Substitutions in an antibody Fv against a HicA-like toxin

The starting design was an antibody Fv modelled against a HicA-like toxin from an unclassified Woodruffvirus, where it lay across a helix, the neighbouring strands and their loops. Every structure and change in binding described here was computed, not measured.

Target sequence: MMAGLRKDVDRILKRLEADYDCTVRSTGKDHWRVTRPGHQPITMSRTPSDQRVLRNIEADVRKYLGIDLKKRG

Starting design: VH: EVQLQESGAELMKPGASVKISCKATGYIFTDYQMEWIKQRPGHSLEWIGEIYPQNGETYYNEKVKGKVTFTADASSNTAYMQLSSLTSEDSAVYYCARFVNRKIYWGQGTTLTVSS VL: DIELTQSPATLSVTPGDSVSLSCRASQSVVWQLHWYQQKSHESPRLLIKYINELQSGIPSRFSGSGSGTDFTLSINSVETEDFGVYFCQQSMEEPLTFGGGTKLDIK

Structure prediction before any mutation:
């Protein structure tokens, strides 16, 4: 298990809840469900094994929730 | 103003089924999930599950498998919870609740009494 | 399931006392620990979200702290309107779970 990657993922998910009115929940064993009002939910089955997890999350968040995590506003 | 209005108290016999409603006003009903929560007298709160009215997806606490069914009617802005095969263990207050703009709103609670 | 254990079960205090209510999780809930107040015959009221984020309209005498598995709700100078039952709740993992509650009684 990549503890540093887990902390990075947790940071992103916390930001989504705090800044974008999203709901983040584990559906068991490191599966996540992320919802944003008015958007399609994301359901992720993941085991953090490398840095590509962060890019995949950023891509899904942009595509399905309409949020650009690289944009500072 | 966000408001959740639940249906009235129910007195039921064992083995029956009941459907509790939660009518939502003051927000876009299909944008937010609806939570359902049970509280037996003198006990803590128990999460039953949730429904996403946008697409009808439901998520249930494993403890209520086969007991509970959620539905939603976008045309009437109403969420429903059906409980089947009632027993005395189902006697409780049932709340609907939801988050809107980082605030949580609760229905007033529906008291269900299951008695022979 | 993540079990939340609250202590004490009951706490009897005089108005003006300061108190701390404990919530311990069976596994880490990261940042997703929340506190509710419930008065007799009322729906629960959210006090604190995400460990320490005081909700709008909640008096500043309420505060939250902790991390990982150990969390505390603090009430500085309890007022008579504060009696009731306090629940912690986690939203980290389904099923969502609540602690058993701490009843705050006036002595």
């Amino acid at each position: 298990m990549m503890a540093g990657l887990r902390k990075d993922v947790d940071r992103i998910l916390k930001r989504l809840e705090a800044d974008y009115d999203c709901t983040v929940r584990s559906t068991g064993k490191d599966h996540w469900r992320v919802t944003r009002p008015g958007h399609q939910p994301i359901t992720m089955s993941r085991t953090p094994s490398d840095q590509r997890v962060l890019r995949n999350i950023e891509a899904d968040v942009r595509k399905y929730l309409g949020i650009d995590l690289k944009k500072r506003g | 103003e966000v408001q959740l209005q639940e249906s009235g108290a129910e007195l039921m016999k064992p083995g029956a089924s009941v459907k509790i409603s939660c009518k939502a006003t003051g927000y876009i009903f299909t944008d937010y999930q609806m939570e359902w929560i049970k509280q037996r007298p003198g006990h803590s709160l128990e999460w039953i599950g949730e429904i996403y009215p946008q697409n009808g997806e439901t998520y249930y606490n494993e403890k209520v498998k086969g007991k509970v069914t959620f539905t939603a009617d976008a045309s009437s802005n109403t969420a429903y919870m059906q409980l089947s095969s009632l027993t005395s263990e189902d006697s409780a207050v049932y709340y609907c609740a939801r988050f809107v703009n980082r605030k949580i709103y609760w229905g007033q609670g529906t008291t269900l009494t299951v008695s022979s | 399931d993540i079990e939340l254990t609250q202590s004490p079960a009951t706490l009897s205090v005089t108005p003006g006392d300061s108190v701390s209510l404990s919530c311990r999780a069976s596994q880490s809930v990261v940042w997703q620990l929340h506190w509710y107040q419930q008065k007799s015959h009322e729906s629960p009221r959210l006090l604190i979200k995400y460990i320490n984020e005081l909700q709008s309209g909640i008096p500043s005498r309420f505060s939250g702290s902790g991390s990982g598995t150990d969390f505390t709700l603090s009430i500085n100078s309890v007022e008579t309107e504060d009696f009731g039952v306090y629940f912690c709740q986690q939203s980290m993992e389904e099923p969502l779970t609540f602690g058993g509650g701490t009843k705050l009684d006036i002595k």

The prefixes H: and L: mark the binder's heavy and light chains, each numbered sequentially, and unprefixed residues belong to the target. L:Trp31 rested on the helix at Asp10, Leu13, Lys14 and Glu17, while L:Gln32 hydrogen-bonded to Glu17 and the backbone of Val24. Along the strands, H:Glu35 and H:Glu50 formed salt bridges with Arg25. Each candidate was built from, and compared with, the best design so far, called the template.

The first candidate carried H:Y32H, replacing a CDR-H1 tyrosine that lay against Pro37. With it in place, predicted binding fell. The complex could not be modelled with confidence, so it is only a guess that the smaller, more polar ring covered the proline less well.

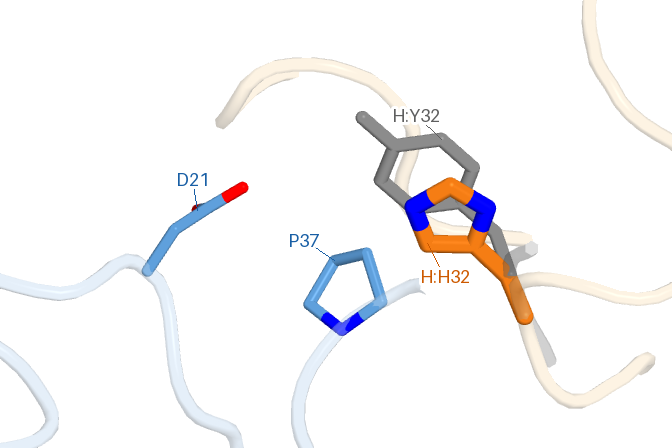
H:Y32H near target Asp21 and Pro37, with the old side chain gray, the new one orange and target residues blue. These views use one predicted model apiece and draw its polar contacts as dashes; the text follows the consensus of the predictions, so the two can differ.

H:Q33D changed the neighbouring glutamine, which hydrogen-bonded to Thr23. The computed verdict was that binding worsened. No reliable pose emerged, but aspartate is shorter and cannot donate a side-chain hydrogen bond, so it may have failed to engage the threonine.

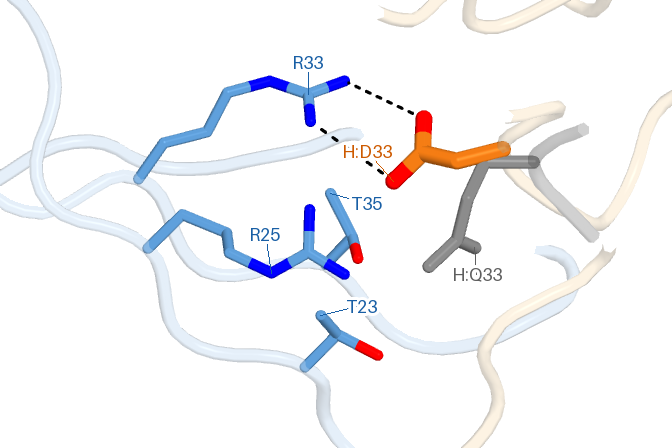
H:Q33D near target Thr23, Arg25, Arg33 and Thr35.

H:N101D altered a CDR-H3 asparagine that only grazed Asp21. This substitution was expected to weaken the complex. The binder's placement was uncertain, although repulsion between the new carboxylate and Asp21 was a plausible cause.

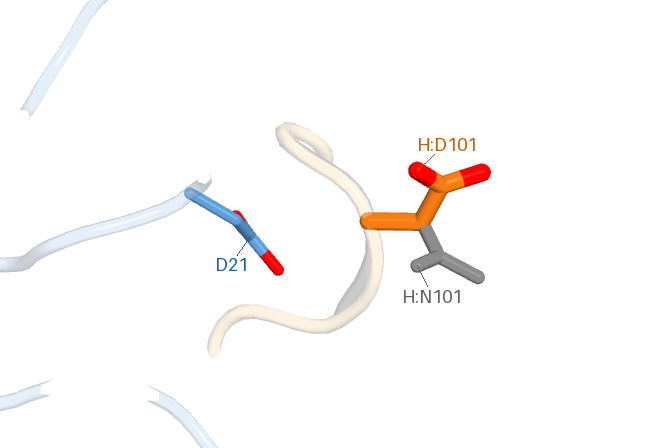
H:N101D near target Asp21.

L:E94Q neutralized a CDR-L3 glutamate that had a salt bridge with Arg33 and a backbone hydrogen bond with Ser26. With glutamine there, modelled binding dropped. No trustworthy structure showed why, though losing the charge pair may have mattered in this template.

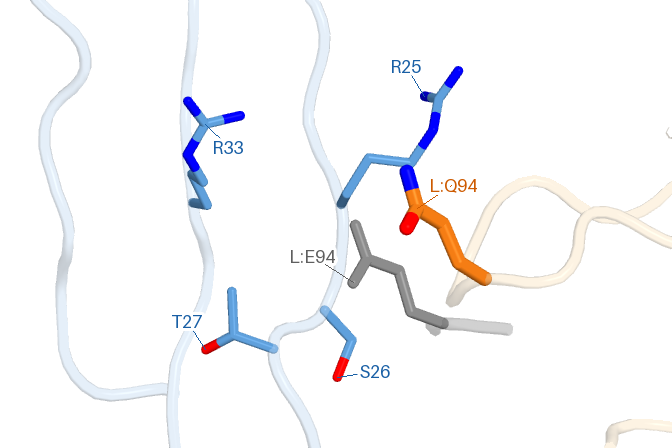
L:E94Q near target Arg25, Ser26 and Arg33.

L:Y50F removed the hydroxyl from a CDR-L2 tyrosine resting on Glu17. The predicted verdict was improved binding, and this candidate became the template. Phenylalanine touched Ala18 as well as Glu17, perhaps because a plain ring settled more easily beside the alanine methyl. Elsewhere, L:Glu94 gained a salt bridge with Arg25 and lost its backbone bond to Ser26.

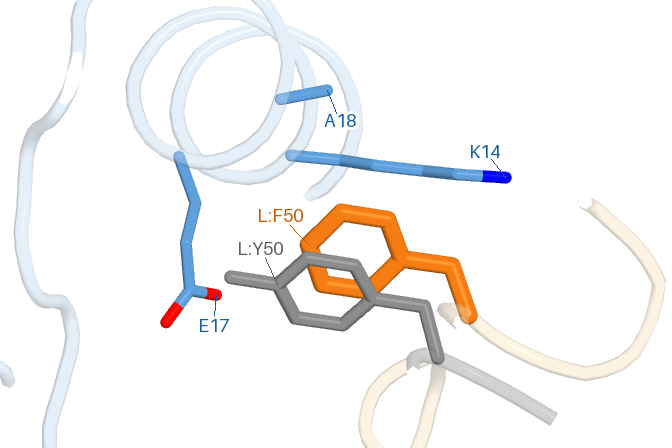
L:Y50F near target Lys14, Glu17 and Ala18.

L:M92F replaced a CDR-L3 methionine that lay against Trp32 and Arg46 and bonded backbone to backbone with Ser26. The change was expected to loosen the complex. Phenylalanine kept those contacts, but L:Trp31 lost Val24 and L:Phe50 lost Ala18. The rigid ring may have nudged the light chain out of its close fit.

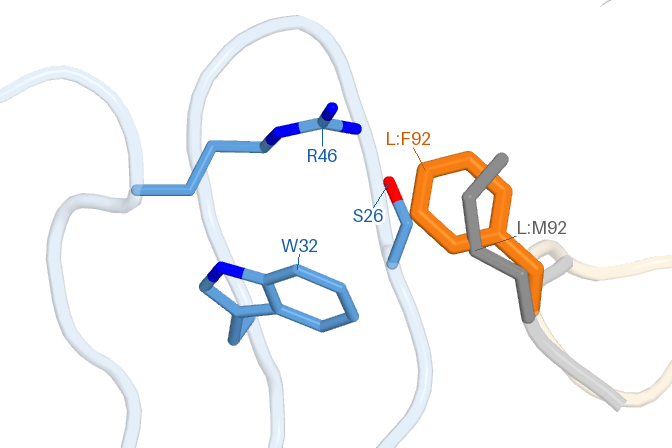
L:M92F near target Ser26, Trp32 and Arg46.

L:M92Y put tyrosine in place of the same methionine beside Trp32 and Arg46. With it, predicted binding declined. Tyrosine added a hydrogen bond to Arg46, yet the same Val24 and Ala18 contacts disappeared. The new bond apparently did not repay the cost of fitting a ring here.

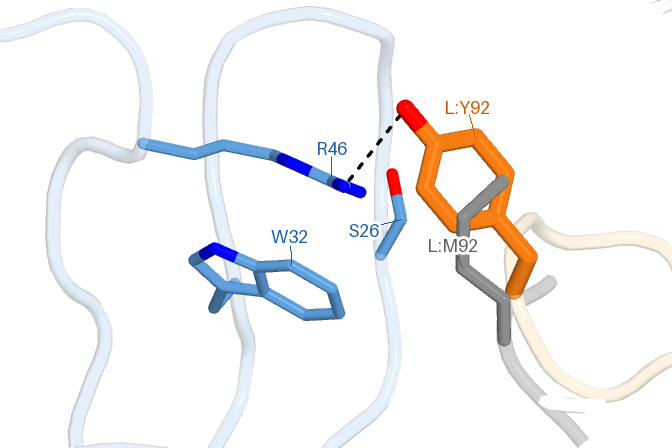
L:M92Y near target Ser26, Trp32 and Arg46.

H:Q33S shortened the glutamine that bonded to Thr23. Binding, as computed, worsened. Serine made no lasting contact with the target, and L:Gln32 lost its bond to Glu17. Together with the aspartate result, this suggested that the position needed glutamine's reach.

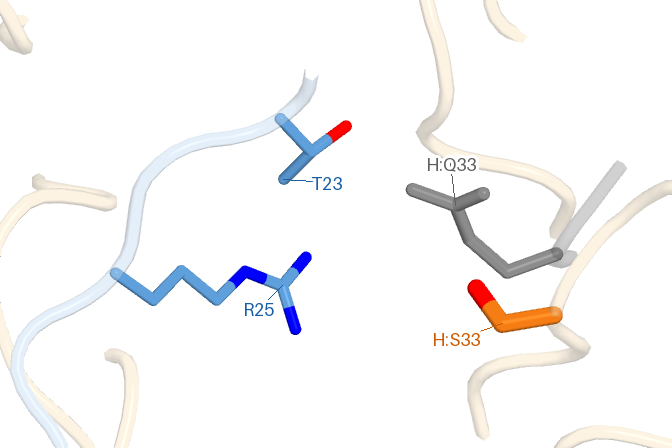
H:Q33S near target Thr23 and Arg25.

H:N101S placed serine where the CDR-H3 asparagine had brushed Asp21. It was expected to strengthen the complex greatly, and it joined L:Y50F in the template. Serine hydrogen-bonded to Asp21, H:Tyr32 and H:Val100 closed against that same residue, and H:Arg102 settled on Ala18. A small hydrogen-bond donor probably let the loop approach a carboxylate that aspartate would have repelled. The gain came even though H:Glu35 and H:Glu50 lost their salt bridges to Arg25 and H:Tyr32 left Pro37.

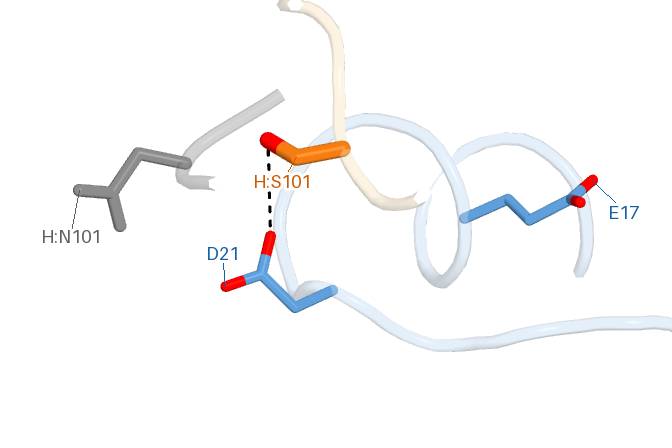
H:N101S near target Glu17 and Asp21, with the old binder laid onto the new pose.

H:V100N made a polar residue of the valine now resting on Asp21. With asparagine in place, predicted binding fell sharply. It only skimmed Asp21 and Thr23, while H:Tyr32 lost its packing on Asp21 and H:Arg102 lost both its packing on Ala18 and a salt bridge with Asp19. The compact, branched valine seemed to have braced this whole patch.

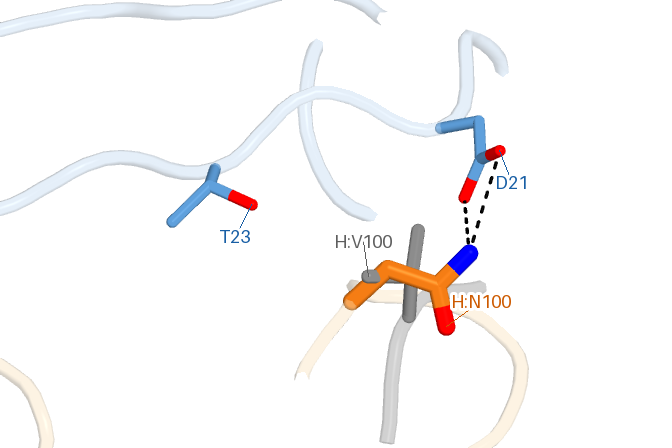
H:V100N near target Asp21 and Thr23.

H:Q54M exchanged a CDR-H2 glutamine that hydrogen-bonded to the backbone of Gly38. The computed verdict was roughly steady binding, so the template was kept. Methionine lay against Gly38 and Gln40 in a shifted pose, with CDR-H1 gaining contacts at Pro37 and Gly38 as H:Tyr32 and H:Val100 left Asp21. Gains and losses may have cancelled.

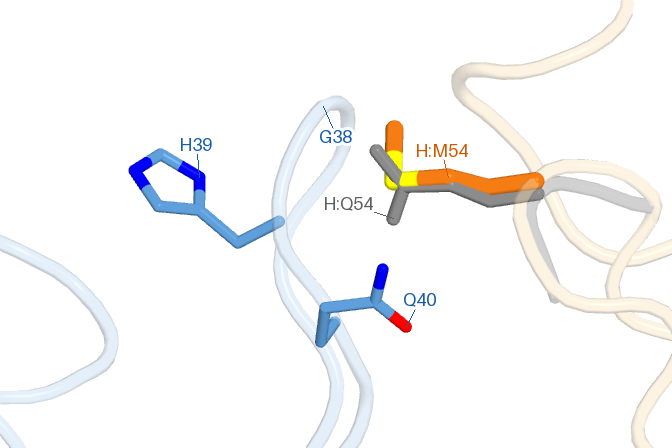
H:Q54M near target Gly38, His39 and Gln40, with the old binder laid onto the new pose.

H:R102I replaced the CDR-H3 arginine that touched Ala18, bonded to its backbone and paired with Asp19. The substitution was expected to weaken the complex. Isoleucine scarcely reached Ala18 or Asp21. A helix's C-terminal end exposes carbonyl oxygens, here beside an acidic residue, which probably favored a long, positive side chain.

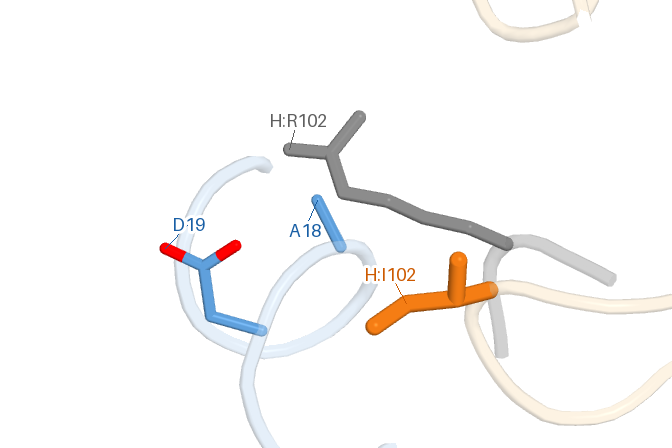
H:R102I near target Ala18 and Asp19.

L:S91K changed a CDR-L3 serine whose backbone hydrogen-bonded to Arg25. With lysine there, modelled binding decreased. That bond survived, and H:Glu50 and L:Glu94 gained salt bridges to Arg25, but the links from H:Ser101 to Asp21, H:Arg102 to Asp19 and L:Glu53 to Lys14 were lost. Making room for lysine may have disturbed the hold on the helix and adjoining loop.

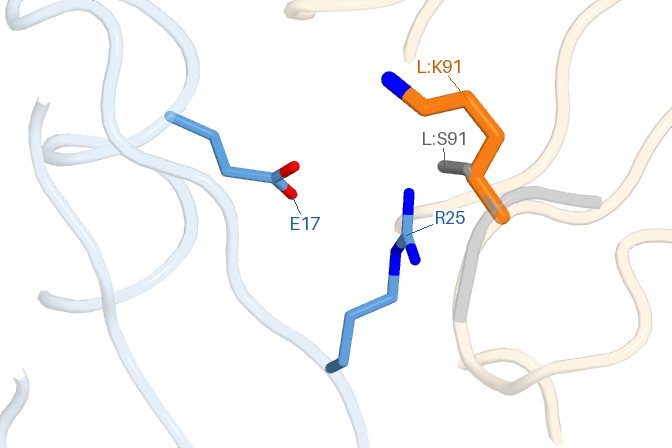
L:S91K near target Glu17 and Arg25.

L:M92Y was tried on the template containing H:Ser101, where methionine touched Ser26 and Trp32. Binding, by prediction, worsened. Tyrosine retained only the backbone bond to Ser26, and the pose shifted, separating H:Tyr32 from Asp21. An aromatic ring here thus seemed to disturb distant contacts in either template.

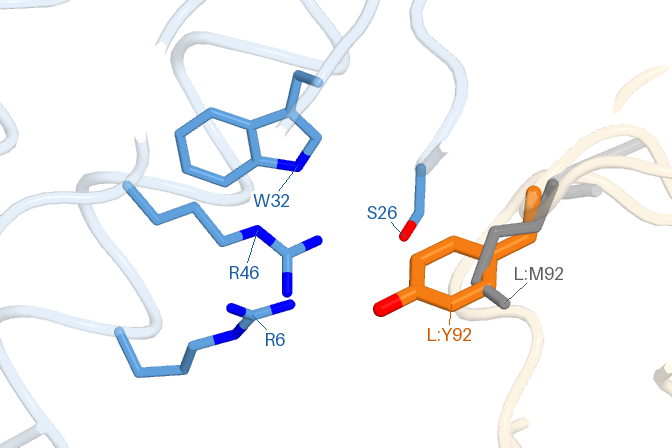
L:M92Y near target Arg6, Ser26, Trp32 and Arg46.

L:E94I replaced the CDR-L3 glutamate, which by now made only glancing contact with Arg25. It was expected to strengthen the complex and was carried into the template. Isoleucine hardly touched Arg25 either, but H:Glu50 regained its salt bridge there and H:Asp31 met Pro37. Removing an underused charge may have freed Arg25 for the heavy chain. The earlier glutamine had been tried in a different setting, when the glutamate still paired with Arg33.

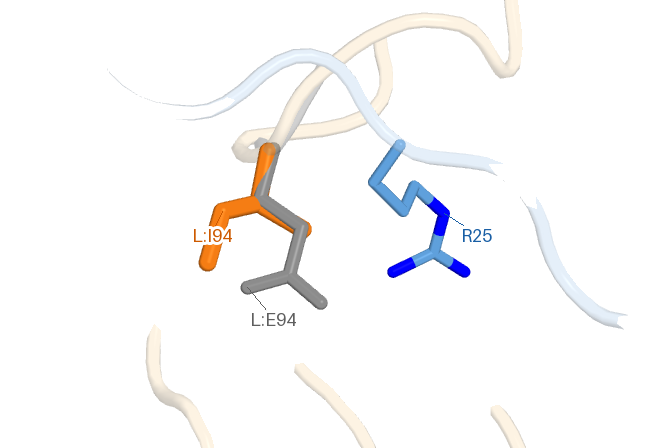
L:E94I near target Arg25.

L:I94D put an acid back where isoleucine sat at the edge of Arg25. With it in place, predicted binding fell. Aspartate did form a salt bridge with Arg25, but H:Asp31 lost Pro37, L:Val30 lost Asp10 and L:Met92 lost Arg46. The charge pair was apparently worth less than the packing given up.

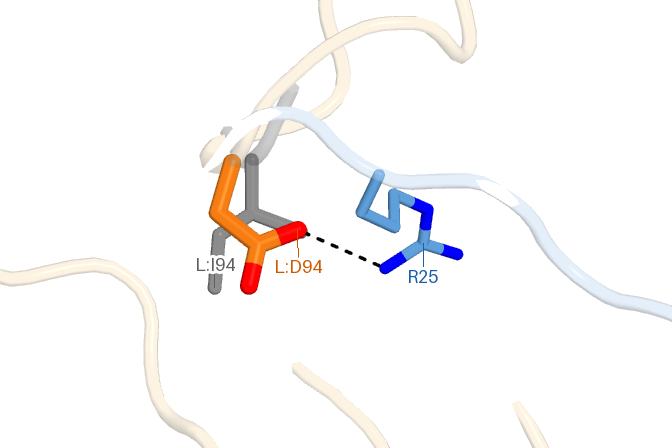
L:I94D near target Arg25.

L:F50Y restored the hydroxyl to the ring lying on Lys14, Glu17 and Ala18. The computed verdict was little change in binding, and phenylalanine stayed. Tyrosine hydrogen-bonded to Glu17 while L:Trp31 lost its own bond to that residue, plausibly an even trade. Phenylalanine's earlier advantage therefore seemed to depend on its surroundings.

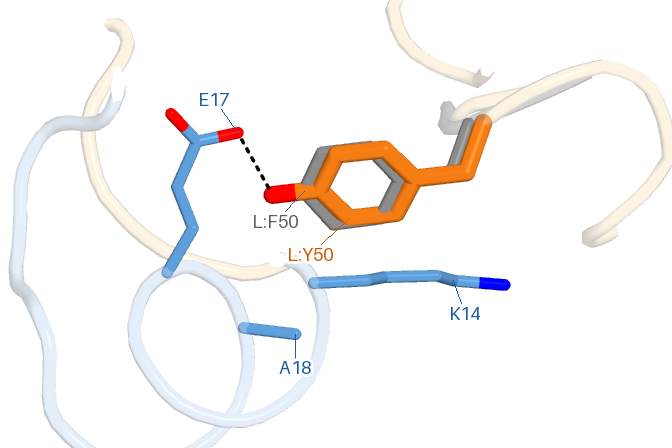
L:F50Y near target Lys14, Glu17 and Ala18.

The best design overall combined H:N101S, L:Y50F and L:E94I. It was predicted to bind far better than the start, and its interface was modelled with confidence.

Final design: VH: EVQLQESGAELMKPGASVKISCKATGYIFTDYQMEWIKQRPGHSLEWIGEIYPQNGETYYNEKVKGKVTFTADASSNTAYMQLSSLTSEDSAVYYCARFVSRKIYWGQGTTLTVSS VL: DIELTQSPATLSVTPGDSVSLSCRASQSVVWQLHWYQQKSHESPRLLIKFINELQSGIPSRFSGSGSGTDFTLSINSVETEDFGVYFCQQSMEIPLTFGGGTKLDIK

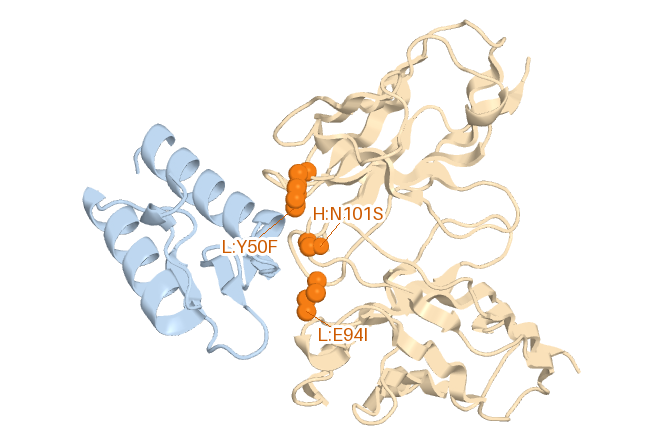
The whole final complex, with the target pale blue, the binder pale orange and the side chains changed by H:N101S, L:Y50F and L:E94I as orange spheres.

Against this target, the predictions favored a close heavy-chain fit around Ala18, Asp19 and Asp21, supplied by aromatic H:Tyr32, branched H:Val100 and positive H:Arg102. Small, neutral H:Ser101 gave the largest gain, possibly by letting those neighbours settle, since its own bond to Asp21 was not among the final contacts. On the helix, the favored design used the rings of L:Trp31 and L:Phe50, with L:Gln32 bonding to Glu17 and L:Glu53 pairing with Lys14. Along the strands, it had a long amide at H:Gln33 for Thr23, acids at H:Glu35 and H:Glu50 for Arg25, and flexible L:Met92 against Ser26, Trp32 and Arg46. Nonpolar L:Ile94 was preferred once the glutamate there had lost its partners.

The predictions disfavored shortening H:Gln33, putting histidine at H:32, asparagine at H:100 or an acid at H:101, replacing H:Arg102 with isoleucine, and crowding CDR-L3 with lysine at L:91 or a ring at L:92. They also argued against adding a hydrogen bond or salt bridge in CDR-L3 at the expense of packing across the rest of the interface.